Designing a helical minibinder against a blue copper domain protein

An exposed patch of strands and loops, with arginines standing among small hydrophobic side chains, poses a mixed chemical problem. A binder has to cover the nonpolar surface while accommodating long, flexible, charged groups that are already well solvated by water. Such a patch was the site here, on a blue (type 1) copper domain-containing protein from an Actinomycetes bacterium. All structures were model-generated, and every effect on binding was predicted from them, not measured.

Target sequence: MTRVKGRAVVMLALSTCLTFGTSGVADAVTVGVRGIFNGTRFVWSPQTRSIVPGTTIRWRAIDGSHNVKSRGSNWSYFRNLPSGTSVARTFNRRGTFRYYCTIHGRVSNGVCSGMCGRIVVS

Starting binder: MEETLRQLQAVDALLDDVIEEKKRLGLPPSSPVMQRFYREIAAIEAKLEELAEELVRQARQQAQQQQ

The binder had 67 residues in two helices joined by a loop. Each variant was built on the running best and compared with it.

Variant 1. With D12T+E21N, predicted affinity fell sharply, and no reliable pose emerged. Binder D12, in the first helix, had formed salt bridges with target R34 and R49 and a hydrogen bond to the backbone of target G32, whereas binder E21 had no steady contact. Threonine cannot supply that charge, making D12T the likelier cause, although it was not tested alone. The starting design remained the running best.

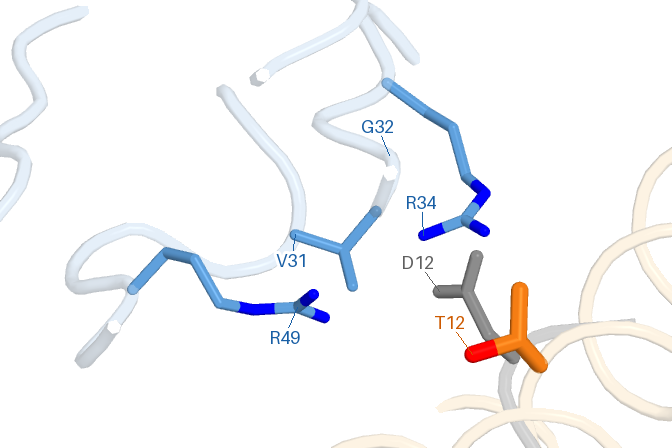
D12T near target V31, G32, R34 and R49, with the variant laid onto the earlier pose; in the close-ups, old side chains are gray, new ones orange and target residues blue. Dashes in these pictures mark polar contacts in a single prediction; the text counts only contacts that most of the models share.

Variant 2. R6F+E49D seemed to leave modelled complex formation about the same. Binder position 6 made no steady contact with either side chain. In the second helix, E49D traded a hydrogen bond to target S50 for a salt bridge with target R49. The pose shifted, adding contacts with target V52 and S122 but breaking the bond from binder D12 to target G32. Gains and losses may have cancelled, and neither substitution was kept.

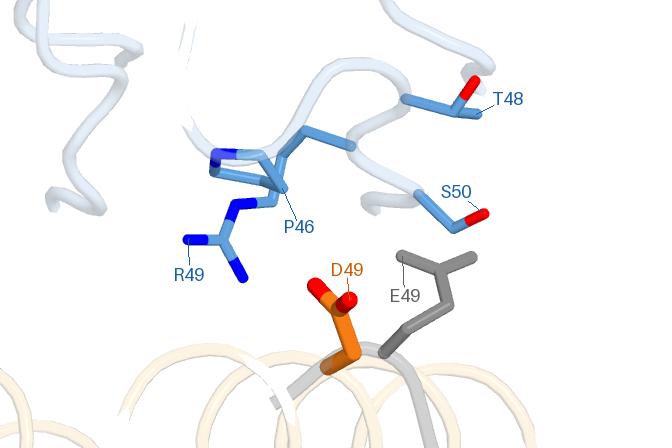
E49D beside target P46, T48, R49 and S50.

Variant 3. The predicted effect of D12E+A63E on binding was favorable. In a shifted pose, binder E12 kept the links to target G32 and R34, lost the one to R49 and packed against V31. Binder E63 reached target R94 where alanine had made no steady contact, while binder E20 lost its salt bridge to target R60. Both glutamates plausibly suited the arginine-rich surface, though their contributions could not be separated. This became the running best.

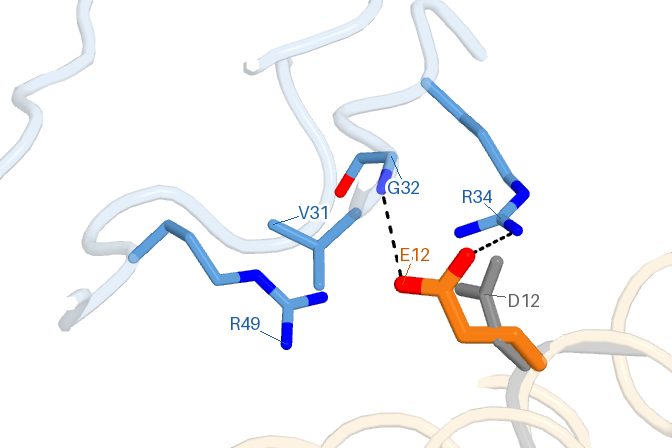
D12E with target V31, G32, R34 and R49, the old binder laid onto the new pose.

Variant 4. With Q9I+E45R in place, the binder was expected to bind far more weakly, and its placement became uncertain. Binder Q9 had no steady partner, but E45, in the second helix, had hydrogen-bonded to target S45 and paired with target R49. Reversing that charge probably turned attraction into repulsion. The pair was discarded.

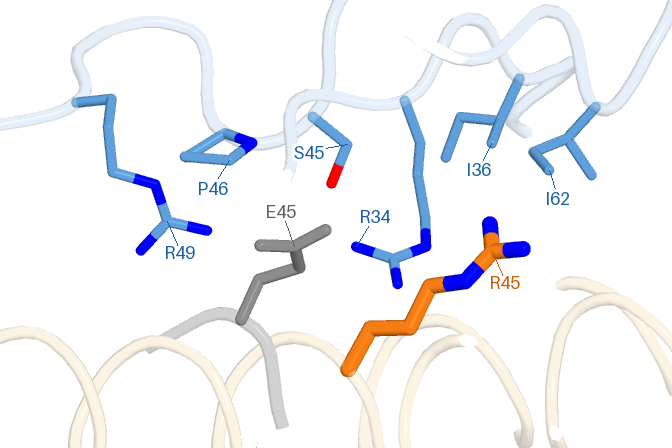
E45R among target R34, I36, S45, P46, R49 and I62.

Variant 5. Y38H diminished predicted affinity and was not kept. Binder Y38, in the second helix, had rested against target F37, N38 and G39. Histidine made only a hydrogen bond to the F37 backbone, and binder K23 also stopped packing on target I62. The broader tyrosine ring apparently offered more by covering this surface than histidine did through a polar bond.

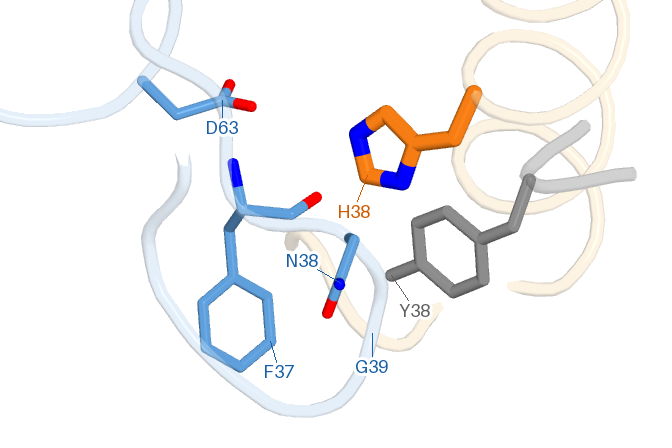
Y38H beside target F37, N38, G39 and D63.

Variant 6. Q9R+E12N seemed to disfavor complex formation in the prediction, which gave no dependable pose. Binder E12 had touched target V31, hydrogen-bonded to G32 and paired with R34. Asparagine can form hydrogen bonds but lacks the charge, and replacing the uninvolved binder Q9 added a cation near a positive surface. Either could have hurt, though the result echoed the earlier loss of this acid. Neither was retained.

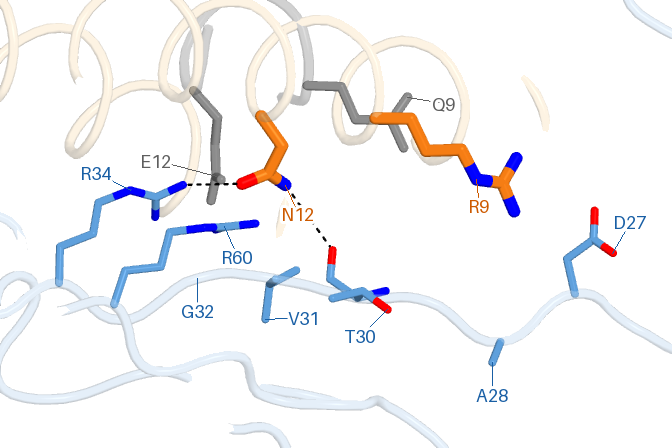
E12N and Q9R near target D27, A28, T30, V31, G32, R34 and R60.

Variant 7. The computed effect of L48Y+V56S, both in the second helix, was detrimental. Binder L48 had only grazed target R34 and R49, while tyrosine packed on V31 and R49. Binder V56 had lain against target S50, I51 and V52, but serine gave up this packing for a hydrogen bond to S122, and the pose moved. Losing the branched side chain may have outweighed any gain from the ring. The running best was unchanged.

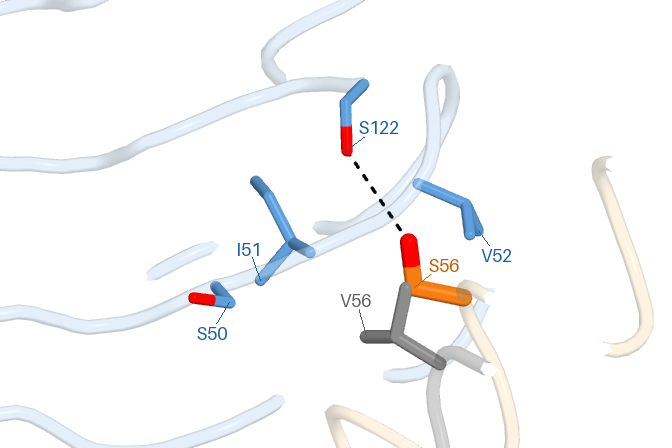
V56S with target S50, I51, V52 and S122.

Variant 8. With K22R in the first helix, predicted binding became much stronger. Both lysine and arginine formed a salt bridge with target D63. A guanidinium group can engage a carboxylate through two hydrogen bonds, which may have helped. The contacts did not explain so large a gain, however, since some packing on target V31 and I62 was lost elsewhere. K22R joined the running best.

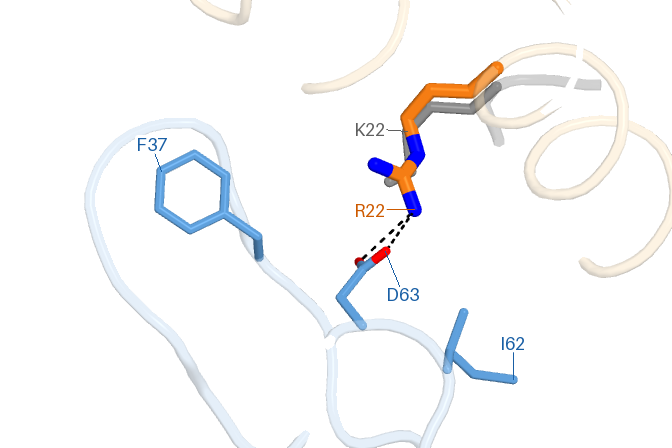
K22R beside target F37, I62 and D63.

Variant 9. I19L+E45R greatly reduced predicted affinity. Binder L19 packed on target I62, which isoleucine had only brushed. Binder E45, however, had paired with target R34 and R49 and hydrogen-bonded to S45, and its replacement put a positive charge close to R34. The pose shifted and lost contacts with target G32, R34 and S50. A second steep decline involving E45R pointed to repulsion, though again a companion substitution was present. Both were dropped.

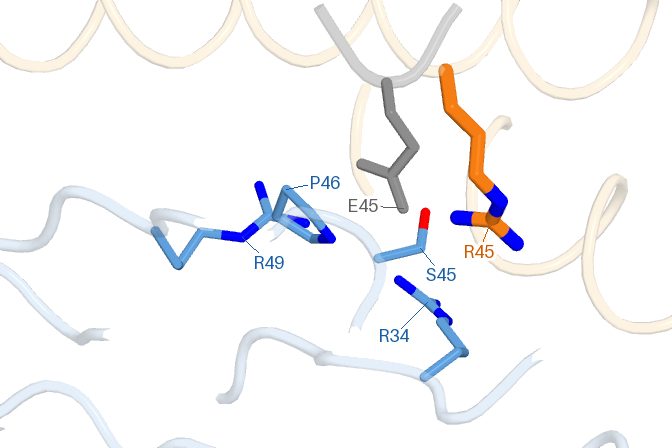
E45R facing target R34, S45, P46 and R49.

Variant 10. L5A+E63Y appeared to disfavor the modelled complex. Near the start of the first helix, alanine scarcely reached target V29, on which binder L5 had packed. Near the end of the second, tyrosine lost the salt bridge from binder E63 to target R94 and found no steady replacement. Either peripheral loss could have accounted for the decline, and the variant was set aside.

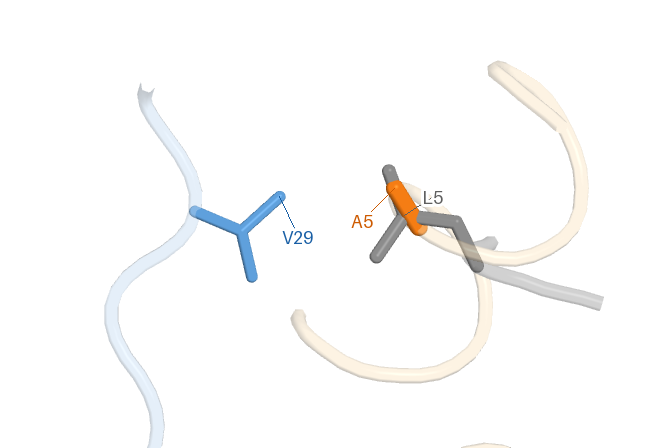
L5A next to target V29.

Variant 11. The predicted effect of E2F+L15M was roughly neutral. Binder position 2 had no steady contact before or after. Methionine at binder position 15 packed on target R34 as leucine had, suggesting that either nonpolar chain could lie along the arginine. Binder E12 lost its hydrogen bond to target G32 with no evident net cost. The running best stood.

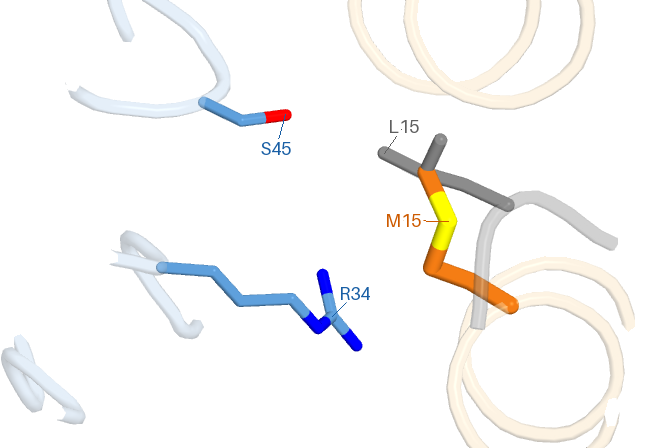
L15M with target R34 and S45.

Variant 12. With L48Y+V56T, the binder was expected to bind better. Where binder L48 had made only glancing contacts, tyrosine hydrogen-bonded to the backbone of target G32. Threonine kept valine's packing on target I51 and added a hydrogen bond to the S50 backbone. As the pose shifted, binder E12 left target G32 and R34 for R60, binder E49 paired with target R49, and binder L5 left target V29. Compared with variant 7, threonine's branched shape seemed a better fit than serine, although K22R was now present too. Both substitutions were carried forward.

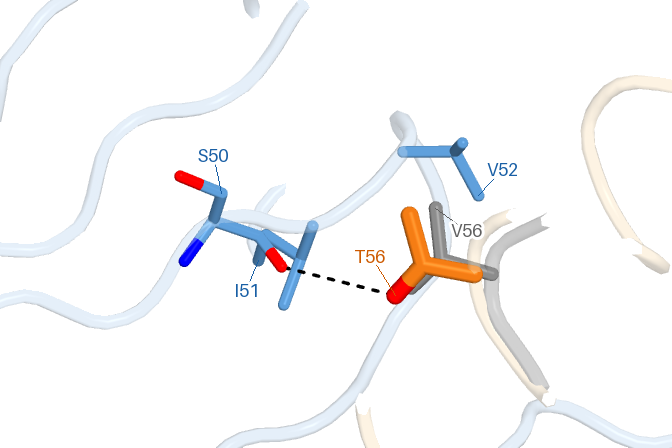
V56T against target S50, I51 and V52, the old binder laid onto the new pose.

Variant 13. D16Y+K23N, both in the first helix, left predicted affinity about level. Tyrosine replaced binder D16's salt bridge to target R60 with a hydrogen bond and packing on R60 and I62. Asparagine lost binder K23's bonds to the target I62 backbone and D63. Binder E12 also let go of target R60, and binder P29 of target F37. The added aromatic surface may have offset these losses, but the pair was not adopted.

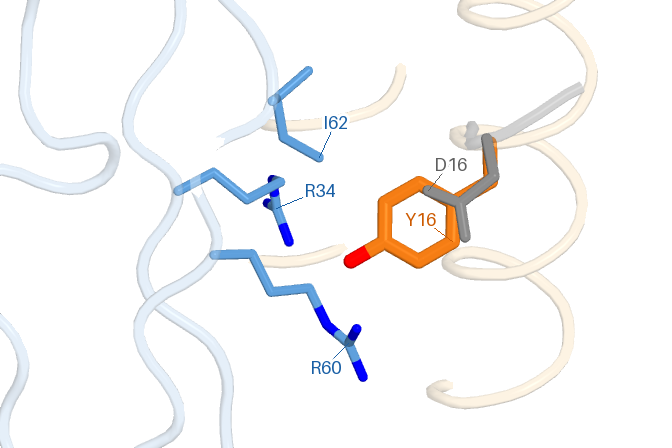
D16Y near target R34, R60 and I62.

Variant 14. L5I+A52G seemed to strongly disfavor complex formation in the model. Binder I5 gained packing on target V29, where leucine no longer had a steady contact, while position 52 touched the target only lightly as either alanine or glycine. Binder E49 lost target R49 and binder R60 lost target S122, but binder E12 regained target R34. These exchanges hardly explained the size of the drop; glycine may have destabilized the second helix. The variant was rejected.

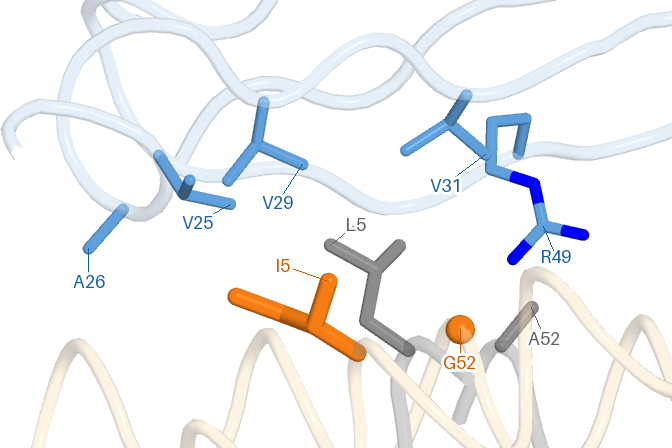
A52G and L5I with target V25, A26, V29, V31 and R49.

Variant 15. The computed effect of the reversion Y48L was strongly detrimental. Leucine could not make tyrosine's hydrogen bond to target G32 and merely skimmed R49. The pose shifted, with binder E12 returning from target R60 to G32 and R34, and binder E45 losing R34. This single substitution isolated the value of Y48 alongside T56, and suggested that it helped hold the newer pose. Tyrosine stayed.

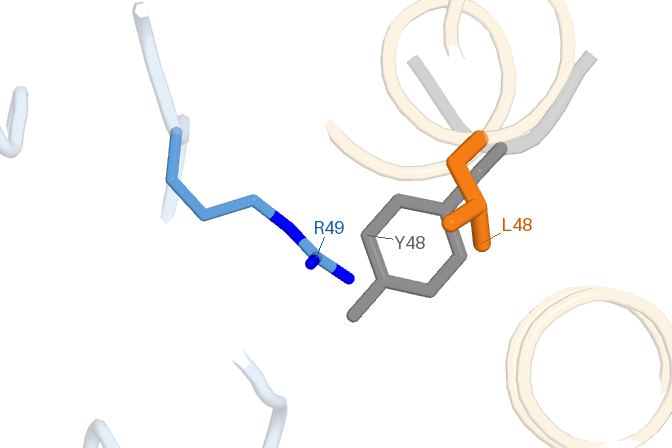
Y48L near target R49, the old binder laid onto the new pose.

Variant 16. With L15A in place, weaker binding was predicted. Binder L15 had packed on target R34, but alanine hardly reached it, and the binder adopted a different pose. Given that methionine had been tolerated, the position probably needed nonpolar bulk more than leucine's exact shape. Leucine was retained.

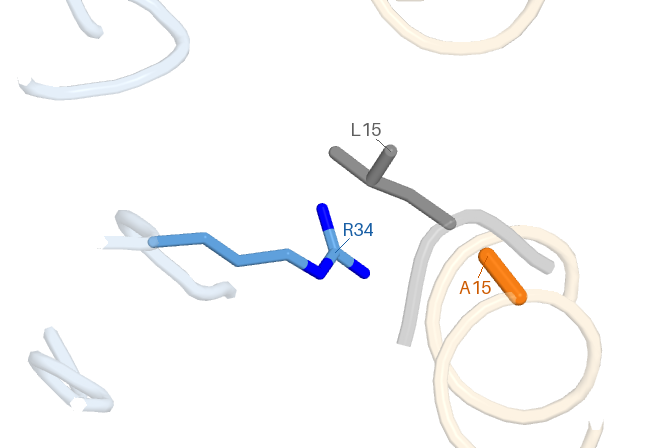
L15A beside target R34.

Variant 17. E20D lowered predicted affinity substantially. Neither acid at this first-helix position had a steady target contact. Elsewhere, binder L55 gained packing on target V29 and binder A59 lost it on target V52, which did little to explain the result. Aspartate's lower helix propensity was one possible cause. Glutamate was kept.

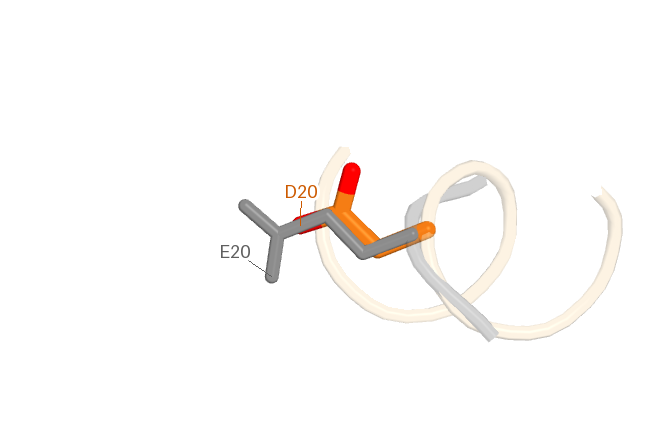
E20D, with no target residue close enough to be drawn.

The overall best was variant 12, carrying D12E+K22R+L48Y+V56T+A63E. It was predicted to bind far better than the starting design, with a confidently modelled interface, although binder E63 no longer showed its salt bridge to target R94.

Final binder: MEETLRQLQAVEALLDDVIEERKRLGLPPSSPVMQRFYREIAAIEAKYEELAEELTRQARQQEQQQQ

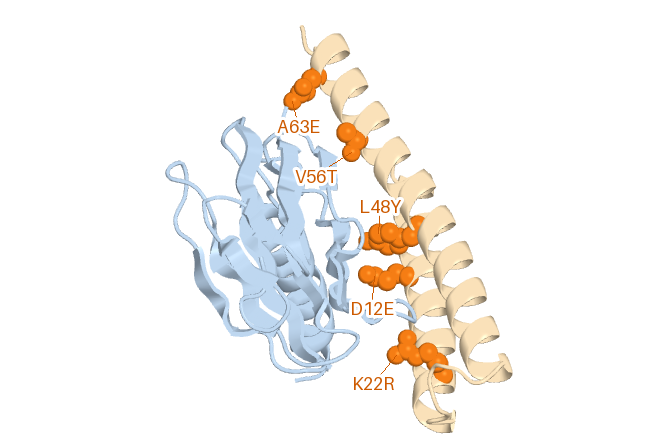
The whole final complex, with the target pale blue, the binder pale orange and side chains that differ from the start as orange spheres.

For this target, the predictions favored acids facing the arginines: binder E12 and D16 toward target R60, and binder E45 and E49 toward target R34, with E49 also reaching R49. Positions 16 and 49 appeared more tolerant than 12 and 45, though all four were changed only in pairs. Opposite target D63, arginine at binder position 22 was clearly preferred to lysine.

Around these charges, the predictions favored a sizable nonpolar chain at binder position 15 against target R34, tyrosine at 38 over target F37 to G39, and tyrosine at 48 reaching the target G32 backbone. Alongside Y48, a branched threonine at 56 suited target S50 and I51. They argued against neutralizing position 12, making position 45 positive, or shrinking positions 15, 38 and 48. They also suggested caution with glycine at 52 and aspartate at 20, where large predicted losses accompanied changes at helical positions that had little or no target contact.